Student: The target is the Up-regulated in Daf-2 domain-containing protein from Pseudoalteromonas.

Target sequence: MSKGNLNVSITNLTGETIYDVSFLHNYKNDAYNEGRTATIEKGETIGVGEVTFWTESENDAANFWWVQFEHFETYYASQLGKFNCELTIDDKTSDGAVRIIVTLDEMTVTPPVSDPKSTKIKATKR

Starting nanobody, numbered sequentially along its chain: QVQLQESGGGLVQAGGSLRLSCAASGSILSDDEMGWYRQAPGKQREFVAISSDTIKFVAGSVKGRFTISRDNAKNTVYLQMNSLEPEDTAVYYCNVYDDYGLYWGQGTQVTVSA

Here is the predicted structure of the unmutated complex.
Amino acid sequence: MSKGNLNVSITNLTGETIYDVSFLHNYKNDAYNEGRTATIEKGETIGVGEVTFWTESENDAANFWWVQFEHFETYYASQLGKFNCELTIDDKTSDGAVRIIVTLDEMTVTPPVSDPKSTKIKATKR
Amino acid sequence: QVQLQESGGGLVQAGGSLRLSCAASGSILSDDEMGWYRQAPGKQREFVAISSDTIKFVAGSVKGRFTISRDNAKNTVYLQMNSLEPEDTAVYYCNVYDDYGLYWGQGTQVTVSA
């Protein structure tokens, strides 16, 4: 079991400025990481923090990811507990970063080496 | 459609406890996510706790002090808040994330005095 740490950025592909942006990352053993930024302008990428994780064996560690933001006074978010994008030992030993890309209906998590994965983002219902 | 009603907020002295409840008006599946968030004046809405059949945890800032629990038969999520501090003062919102959408309650005020 080996500890890793990677920087995280968010790229705003929603087509508009987004506000009150935050992410969470949870490793299954109660470790979690969070980051926040007040604003990401259309098309901008902002570093939002870093994540600590463990590689117990290749591809069997759960890494849950979540994002929230405000767009035109409406909150958007993904689901935390159902979305797993694994971080591996190759990601840990890279000199890269995790990129989170958001649209109004999708979050994509792109580790530096491992395959990206996507999940839905939903707006607050009335 | 899901409607959410928070209750249990109020004024409490530092070191005290409160239990928040959030009742949902529709069917909530065990794998739907119910959670608690908070927002203090002039600050971003902040994650507090989440519960579903696959995950249950609380934010690091409240770990050891806050506990989330859920009664699926009553479509209700609870937030037990112990050892409250003035910086816990905020409007607390519950939410539900299901297959149809993301739903928020109207919030309940928690005020912690020194």

All the structures and binding effects we discuss are computed predictions rather than measurements.

What does F57R in the binder's CDR2 do?

Tutor: It is predicted to impair binding. F57 rests against the target's N26, Y32 and L80, whereas the arginine variant has no reliable pose. A long, charged side chain may suit this partly nonpolar patch poorly.

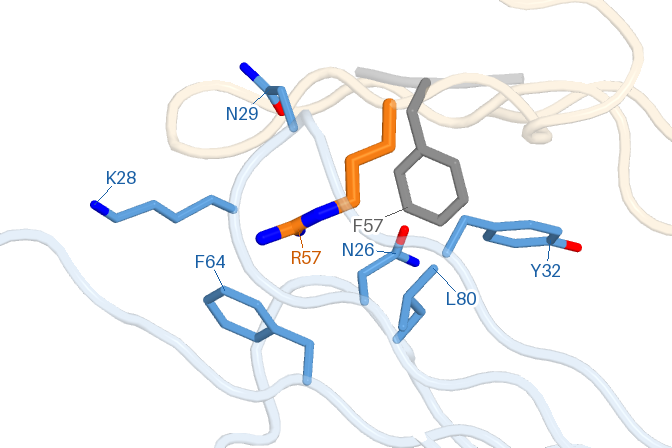
F57R near target N26, Y32 and L80, with the old side chain gray, the new one orange and target residues blue. Dashes in these pictures mark polar contacts in a single prediction; the text follows the consensus of the predictions, so the two can differ.

Student: What about L102V, in CDR3?

Tutor: It ranks far worse than the starting design. L102 touches target A77, A123 and T124, and its backbone hydrogen-bonds to that of K125. With valine, the binding arrangement is uncertain. The shorter side chain may fail to reach the surface that leucine covers.

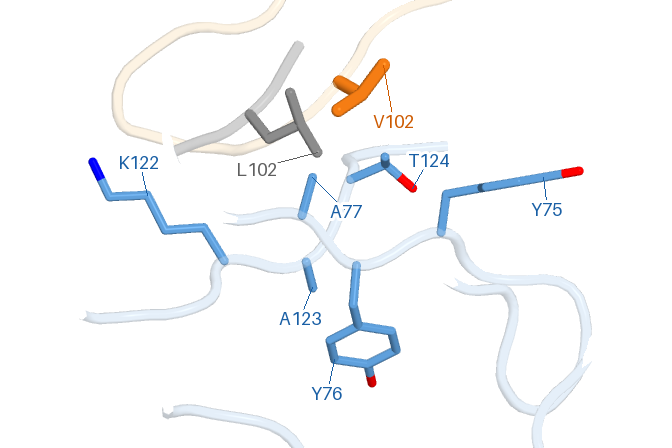
L102V beside target A77, A123 and T124.

Student: And Y97N together with L102H?

Tutor: The pair is predicted to destabilize the complex. Y97, also in CDR3, hydrogen-bonds to the backbone of target A77 and lies against A77, S78, Q79 and K122. The variant cannot be placed confidently. Both substitutions reduce nonpolar surface, a plausible cost, but their effects cannot be separated.

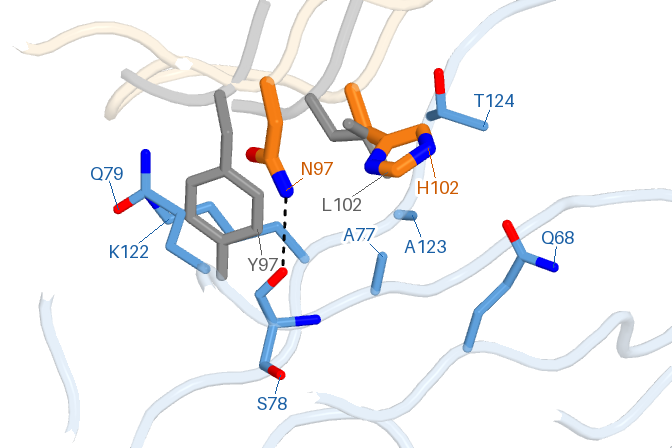
Y97N and L102H with target A77, Q79, K122 and T124.

Student: How does F57N fare?

Tutor: It ranks better and becomes the best design so far. Phenylalanine's packing against target N26, Y32 and L80 gives way to glancing contacts with N26, N29, A31 and Y32. A small, neutral amide may suit the nearby asparagines, though such light contacts do not really explain the gain.

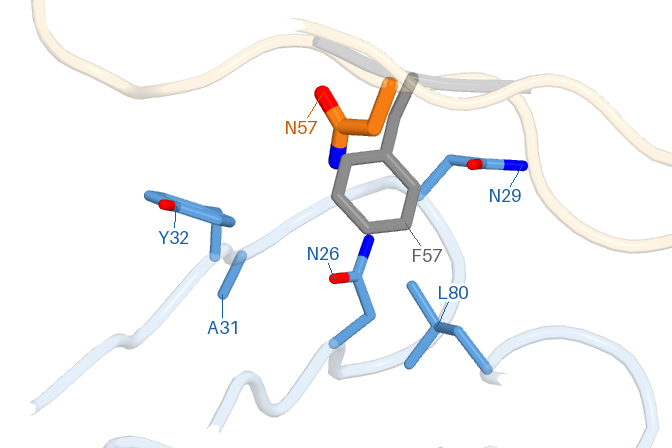
F57N among target N26, N29, A31, Y32 and L80.

Student: With N57 in place, what do E33D and Y97I do?

Tutor: They are predicted to improve binding greatly, and both are carried forward. In CDR1, the shorter D33 still touches target Q79 and L80 and hydrogen-bonds to the backbone of L80 and G81. I97 stays against target Q79 and K122 but gives up tyrosine's hydrogen bonds and its contacts with A77 and S78.

Elsewhere, binder D32 gains a salt bridge to target K82 and binder Y37 a hydrogen bond to target Q68, while some other contacts disappear. The smaller side chains may let the nanobody settle differently, but neither can take the credit alone.

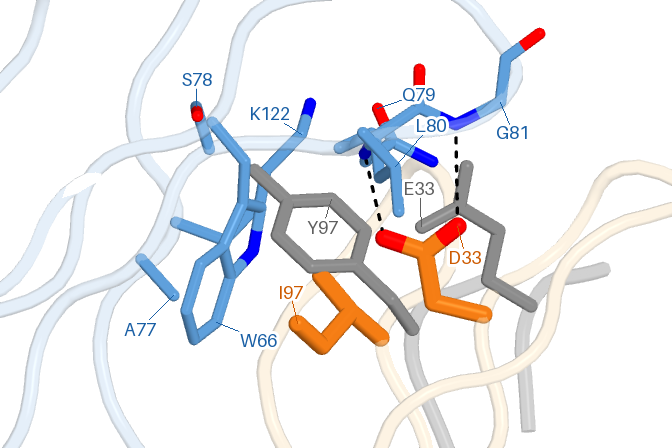
E33D and Y97I with target A77, Q79, L80, G81 and K122.

Student: What happens with S52G, N57F and L102W?

Tutor: This variant ranks far worse than the best design so far. In that design, N57 now hydrogen-bonds to target N26 and touches L24 and Y32. Phenylalanine loses that bond and lies against target L24 and E34. W102 covers more of the target, adding Y76 and A77 among others, but loses the backbone pairing with A123. Binder position 52 only grazes the target either way, though glycine may loosen CDR2. The lost hydrogen bonds could outweigh the wider packing.

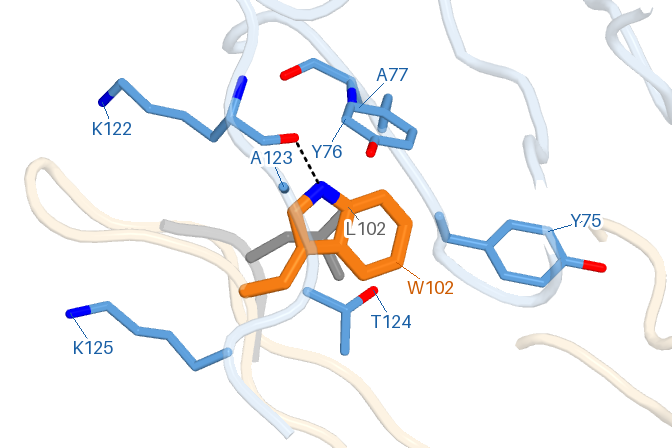
L102W beside target Y75 to A77 and K122 to K125.

Student: What about I50R alone?

Tutor: It is predicted to destabilize the complex severely. I50, in CDR2, sits against target W66 and L80, and no dependable pose emerges with arginine. The likely difficulty is burying a charge against these hydrophobic side chains.

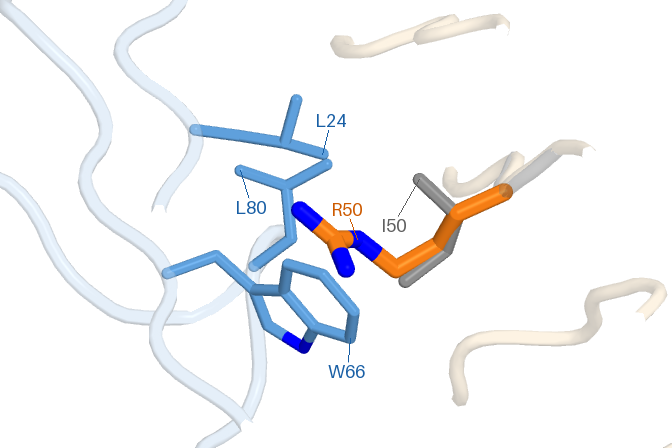
I50R laid onto the earlier design's pose, with target L24, W66 and L80.

Student: And D33Y with V58W?

Tutor: They are predicted to impair binding greatly. D33 hydrogen-bonds to the target backbone at L80 and G81, while binder V58 uses its own backbone to bond with target Y32. The variant's placement is unresolved. Large aromatic rings might crowd these close polar contacts, and either could be responsible.

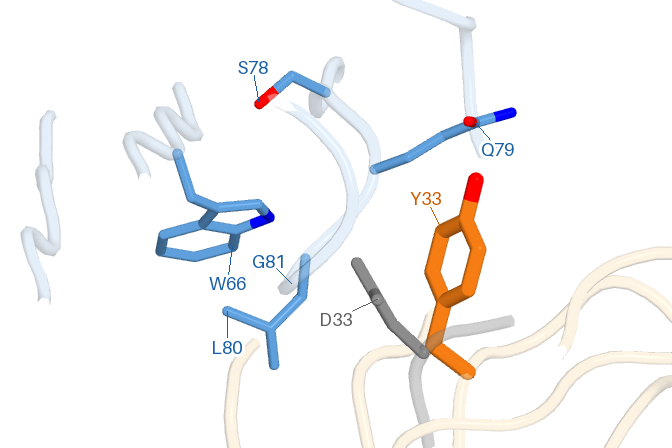
D33Y near target W66, Q79, L80 and G81.

Student: How do T54E, D98T and L102F compare?

Tutor: The variant ranks about the same, so it is not kept. E54 touches target N29 without threonine's hydrogen bond, and T98 loses a backbone hydrogen bond to target Q79. F102 spreads across target Y75 to A77 and K122 to T124, but loses the backbone pairing with A123 and K125. Extra packing may roughly offset the missing bonds.

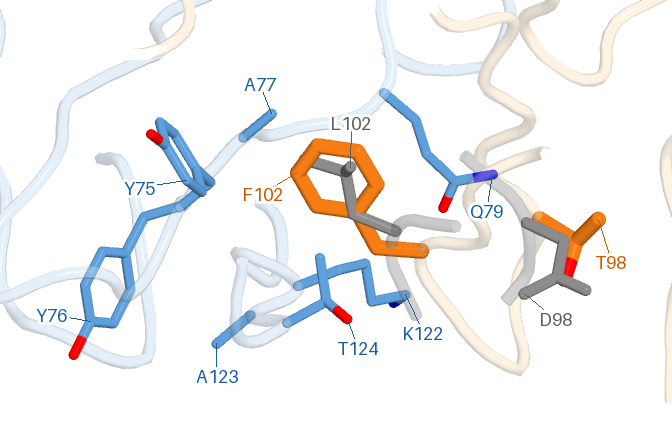
L102F and D98T with target Y75, Y76, Q79, K122 and T124.

Student: What comes of I55L, D99E and L102I?

Tutor: Together they are predicted to stabilize the complex, and all three join the best design so far. L55 keeps the same target partners, N26, F64 and L80. E99 retains a backbone hydrogen bond to target K122, but loses aspartate's bond to Q79 and salt bridge with K82.

I102 leaves target Y75 and nestles against Y76, A77 and K122 to T124, while preserving the backbone pairing with A123 and K125. Binder D32 and S52 also gain hydrogen bonds, to target Q79 and G81 respectively. Broader packing with the pairing intact is a plausible explanation, although L102I is not tested alone.

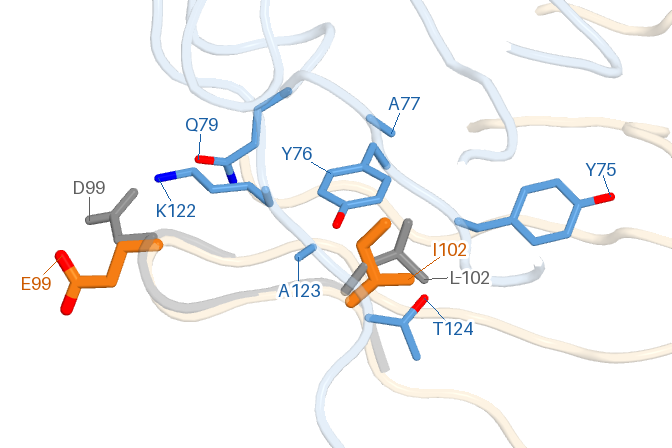
L102I and D99E with target Y76, A77, Q79 and K122 to T124.

Student: From there, what do S52T and I97Q do?

Tutor: They rank far worse. T52 still touches target G81 but loses serine's hydrogen bond to its backbone. Q97 gains a bond to the backbone of target S78, yet no longer lies against K122. Binder R45 also ends up near target R126, another positive charge. Any of these changes could contribute.

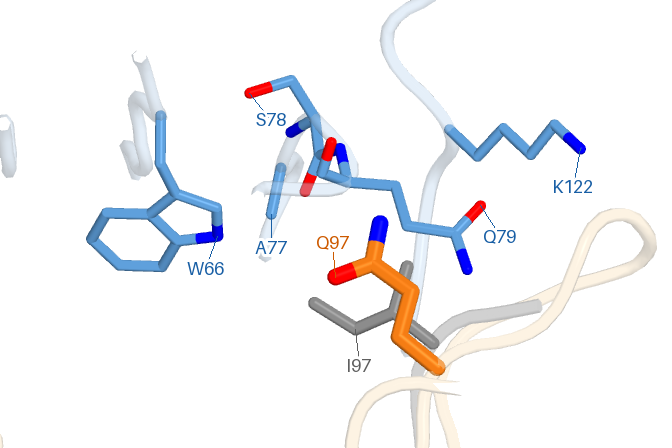
I97Q beside target S78, Q79 and K122.

Student: What does D33L do by itself?

Tutor: It is predicted to impair binding sharply. D33 touches target Q79 and L80 and hydrogen-bonds to the L80 backbone, while the leucine variant has no trustworthy pose. Leucine branches much like aspartate, but its side chain cannot accept a hydrogen bond, which suggests that polarity matters here.

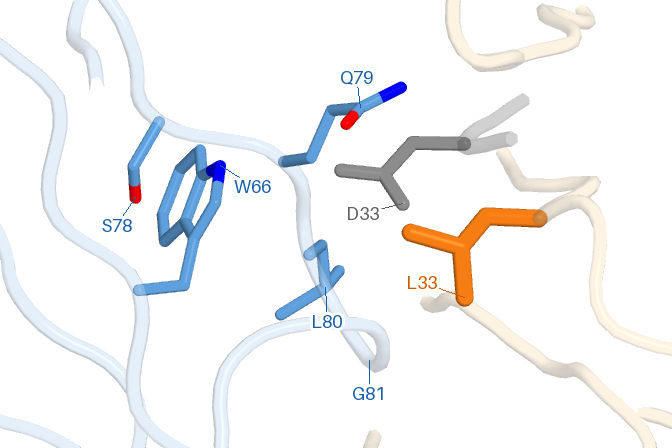
D33L near target Q79, L80 and G81.

Student: And L55N combined with I97W?

Tutor: That combination is predicted to destabilize the complex greatly. L55 sits against target N26, F64 and L80, and I97 against Q79 and K122. The new contacts are uncertain, but asparagine may sacrifice hydrophobic packing, and tryptophan may be too bulky for its site.

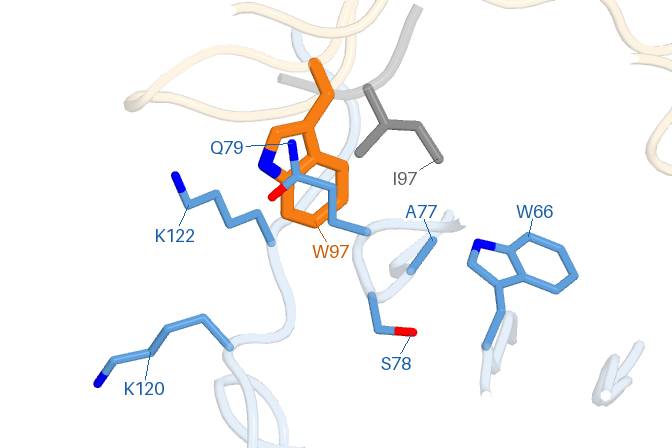
I97W among target W66, A77, Q79 and K122.

Student: What about N57L, E99D and Y103F?

Tutor: The variant ranks far worse. L57 touches target N26, Y32 and L80 but cannot make asparagine's hydrogen bond to N26. F103 loses tyrosine's contact with target K125, and binder Y37 parts from target Q68. D99 restores the salt bridge to target K82, which apparently does not make up for the losses.

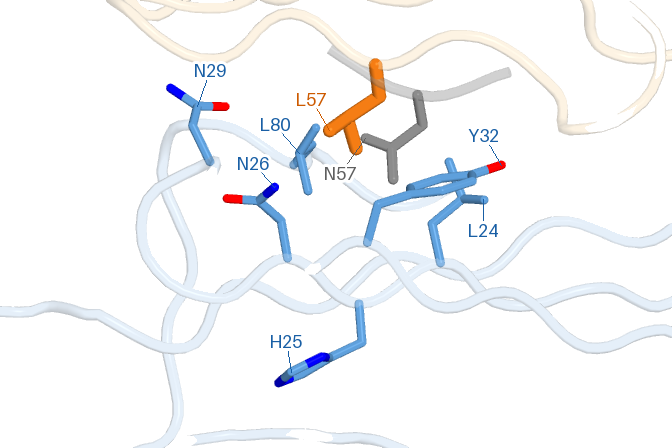
N57L with target L24, N26, Y32 and L80.

Student: How do T54Y, Y100Q and I102F turn out?

Tutor: Predicted binding is essentially unchanged, and the best design so far stays. Y54 leans on target K28 and N29 in place of a backbone hydrogen bond to N29. Binder position 100 only brushes the target either way. F102 adds target Y75 and a backbone hydrogen bond to T124, but again lacks the pairing with A123 and K125. The gains and losses seem to balance.

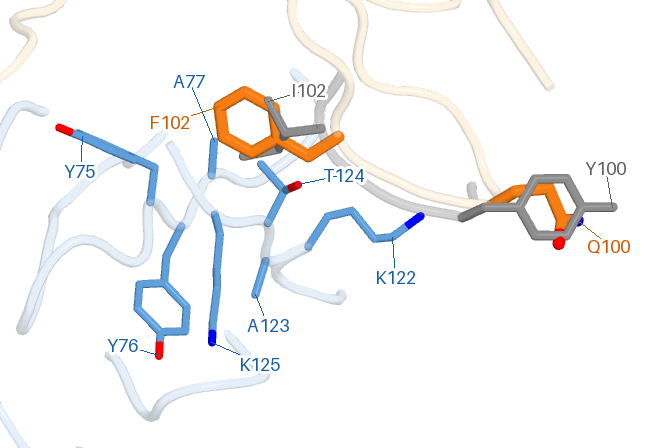
I102F and Y100Q beside target Y75 to A77 and K122 to K125.

Student: What is the effect of E99W?

Tutor: It is predicted to impair binding severely. E99 bonds to target K122 through its backbone, which tryptophan could in principle do too, so that contact does not explain the result. The variant has no reliable pose. Perhaps an acidic residue is favored near target K82 and K122, or the large ring disturbs CDR3.

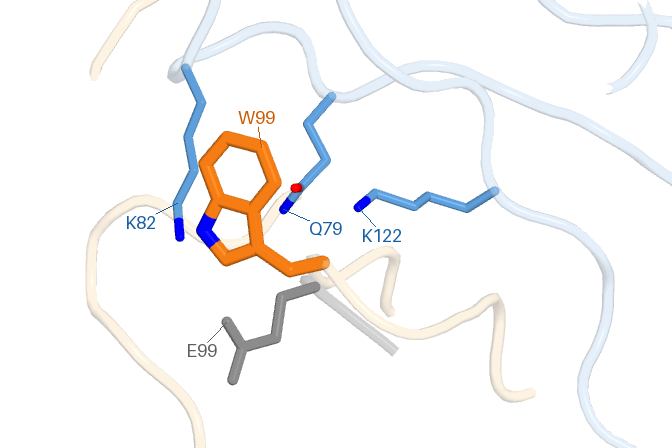
E99W laid onto the earlier design's pose, with target Q79, K82 and K122.

Student: And D31N, D32S and I102W?

Tutor: They rank far worse. Binder D31 and D32 both form salt bridges with target K82, and D32 also hydrogen-bonds to Q79. Neutral replacements cannot keep those bridges, and tryptophan may upset the backbone pairing that I102 makes with target A123 and K125. With the variant's placement uncertain, both explanations remain inferences.

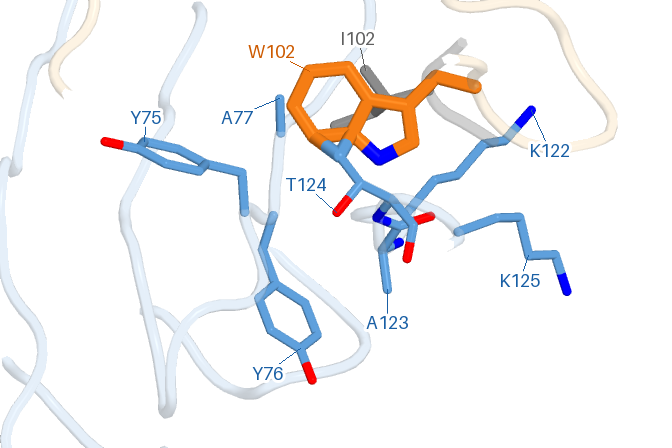
I102W beside target Y75 to A77 and K122 to K125.

Student: Which design is best overall?

Tutor: The one carrying E33D, I55L, F57N, Y97I, D99E and L102I. It ranks far better than the start, and its interface is predicted with confidence.

Final sequence: QVQLQESGGGLVQAGGSLRLSCAASGSILSDDDMGWYRQAPGKQREFVAISSDTLKNVAGSVKGRFTISRDNAKNTVYLQMNSLEPEDTAVYYCNVIDEYGIYWGQGTQVTVSA

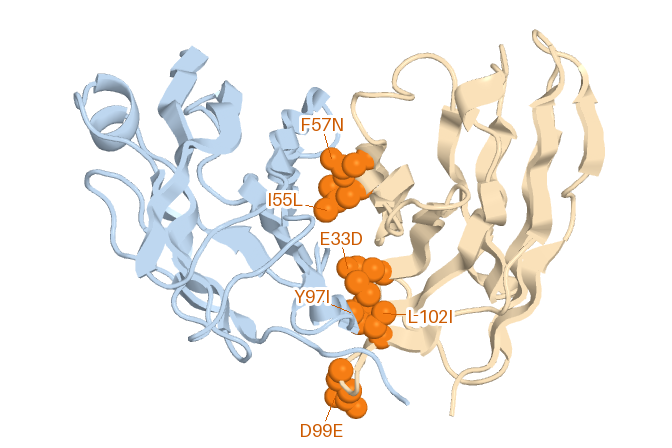
The final complex, with the target pale blue, the binder pale orange and side chains that differ from the start as orange spheres.

Student: What does this target want from a binder?

Tutor: The predictions favor an acidic CDR1, with D31 and D32 facing target K82, and D33 bonding to the backbone of target L80. In CDR2, they favor hydrophobic I50 and L55 against the target's F64, W66 and L80 patch, alongside small polar groups: S52 at target G81 and N57 at target N26.

In CDR3, the favored design has isoleucine at 97, against target Q79 and K122, an acidic residue at 99, and isoleucine at 102, combining packing with backbone pairing to target A123 and K125. The framework contributes too, with Y37 at target Q68, F47 at L24 and W66, and W104 at Y75 and T124, though no variant changes these residues.

Single substitutions argue against arginine at binder positions 50 and 57, leucine at 33, tryptophan at 99 and valine at 102. Tryptophan at 97 or 102 and neutralizing 31 and 32 also look unfavorable, but that evidence comes only from combinations. Overall, the predictions favor moderately sized side chains that cover the nonpolar patches while preserving the hydrogen bonds around them.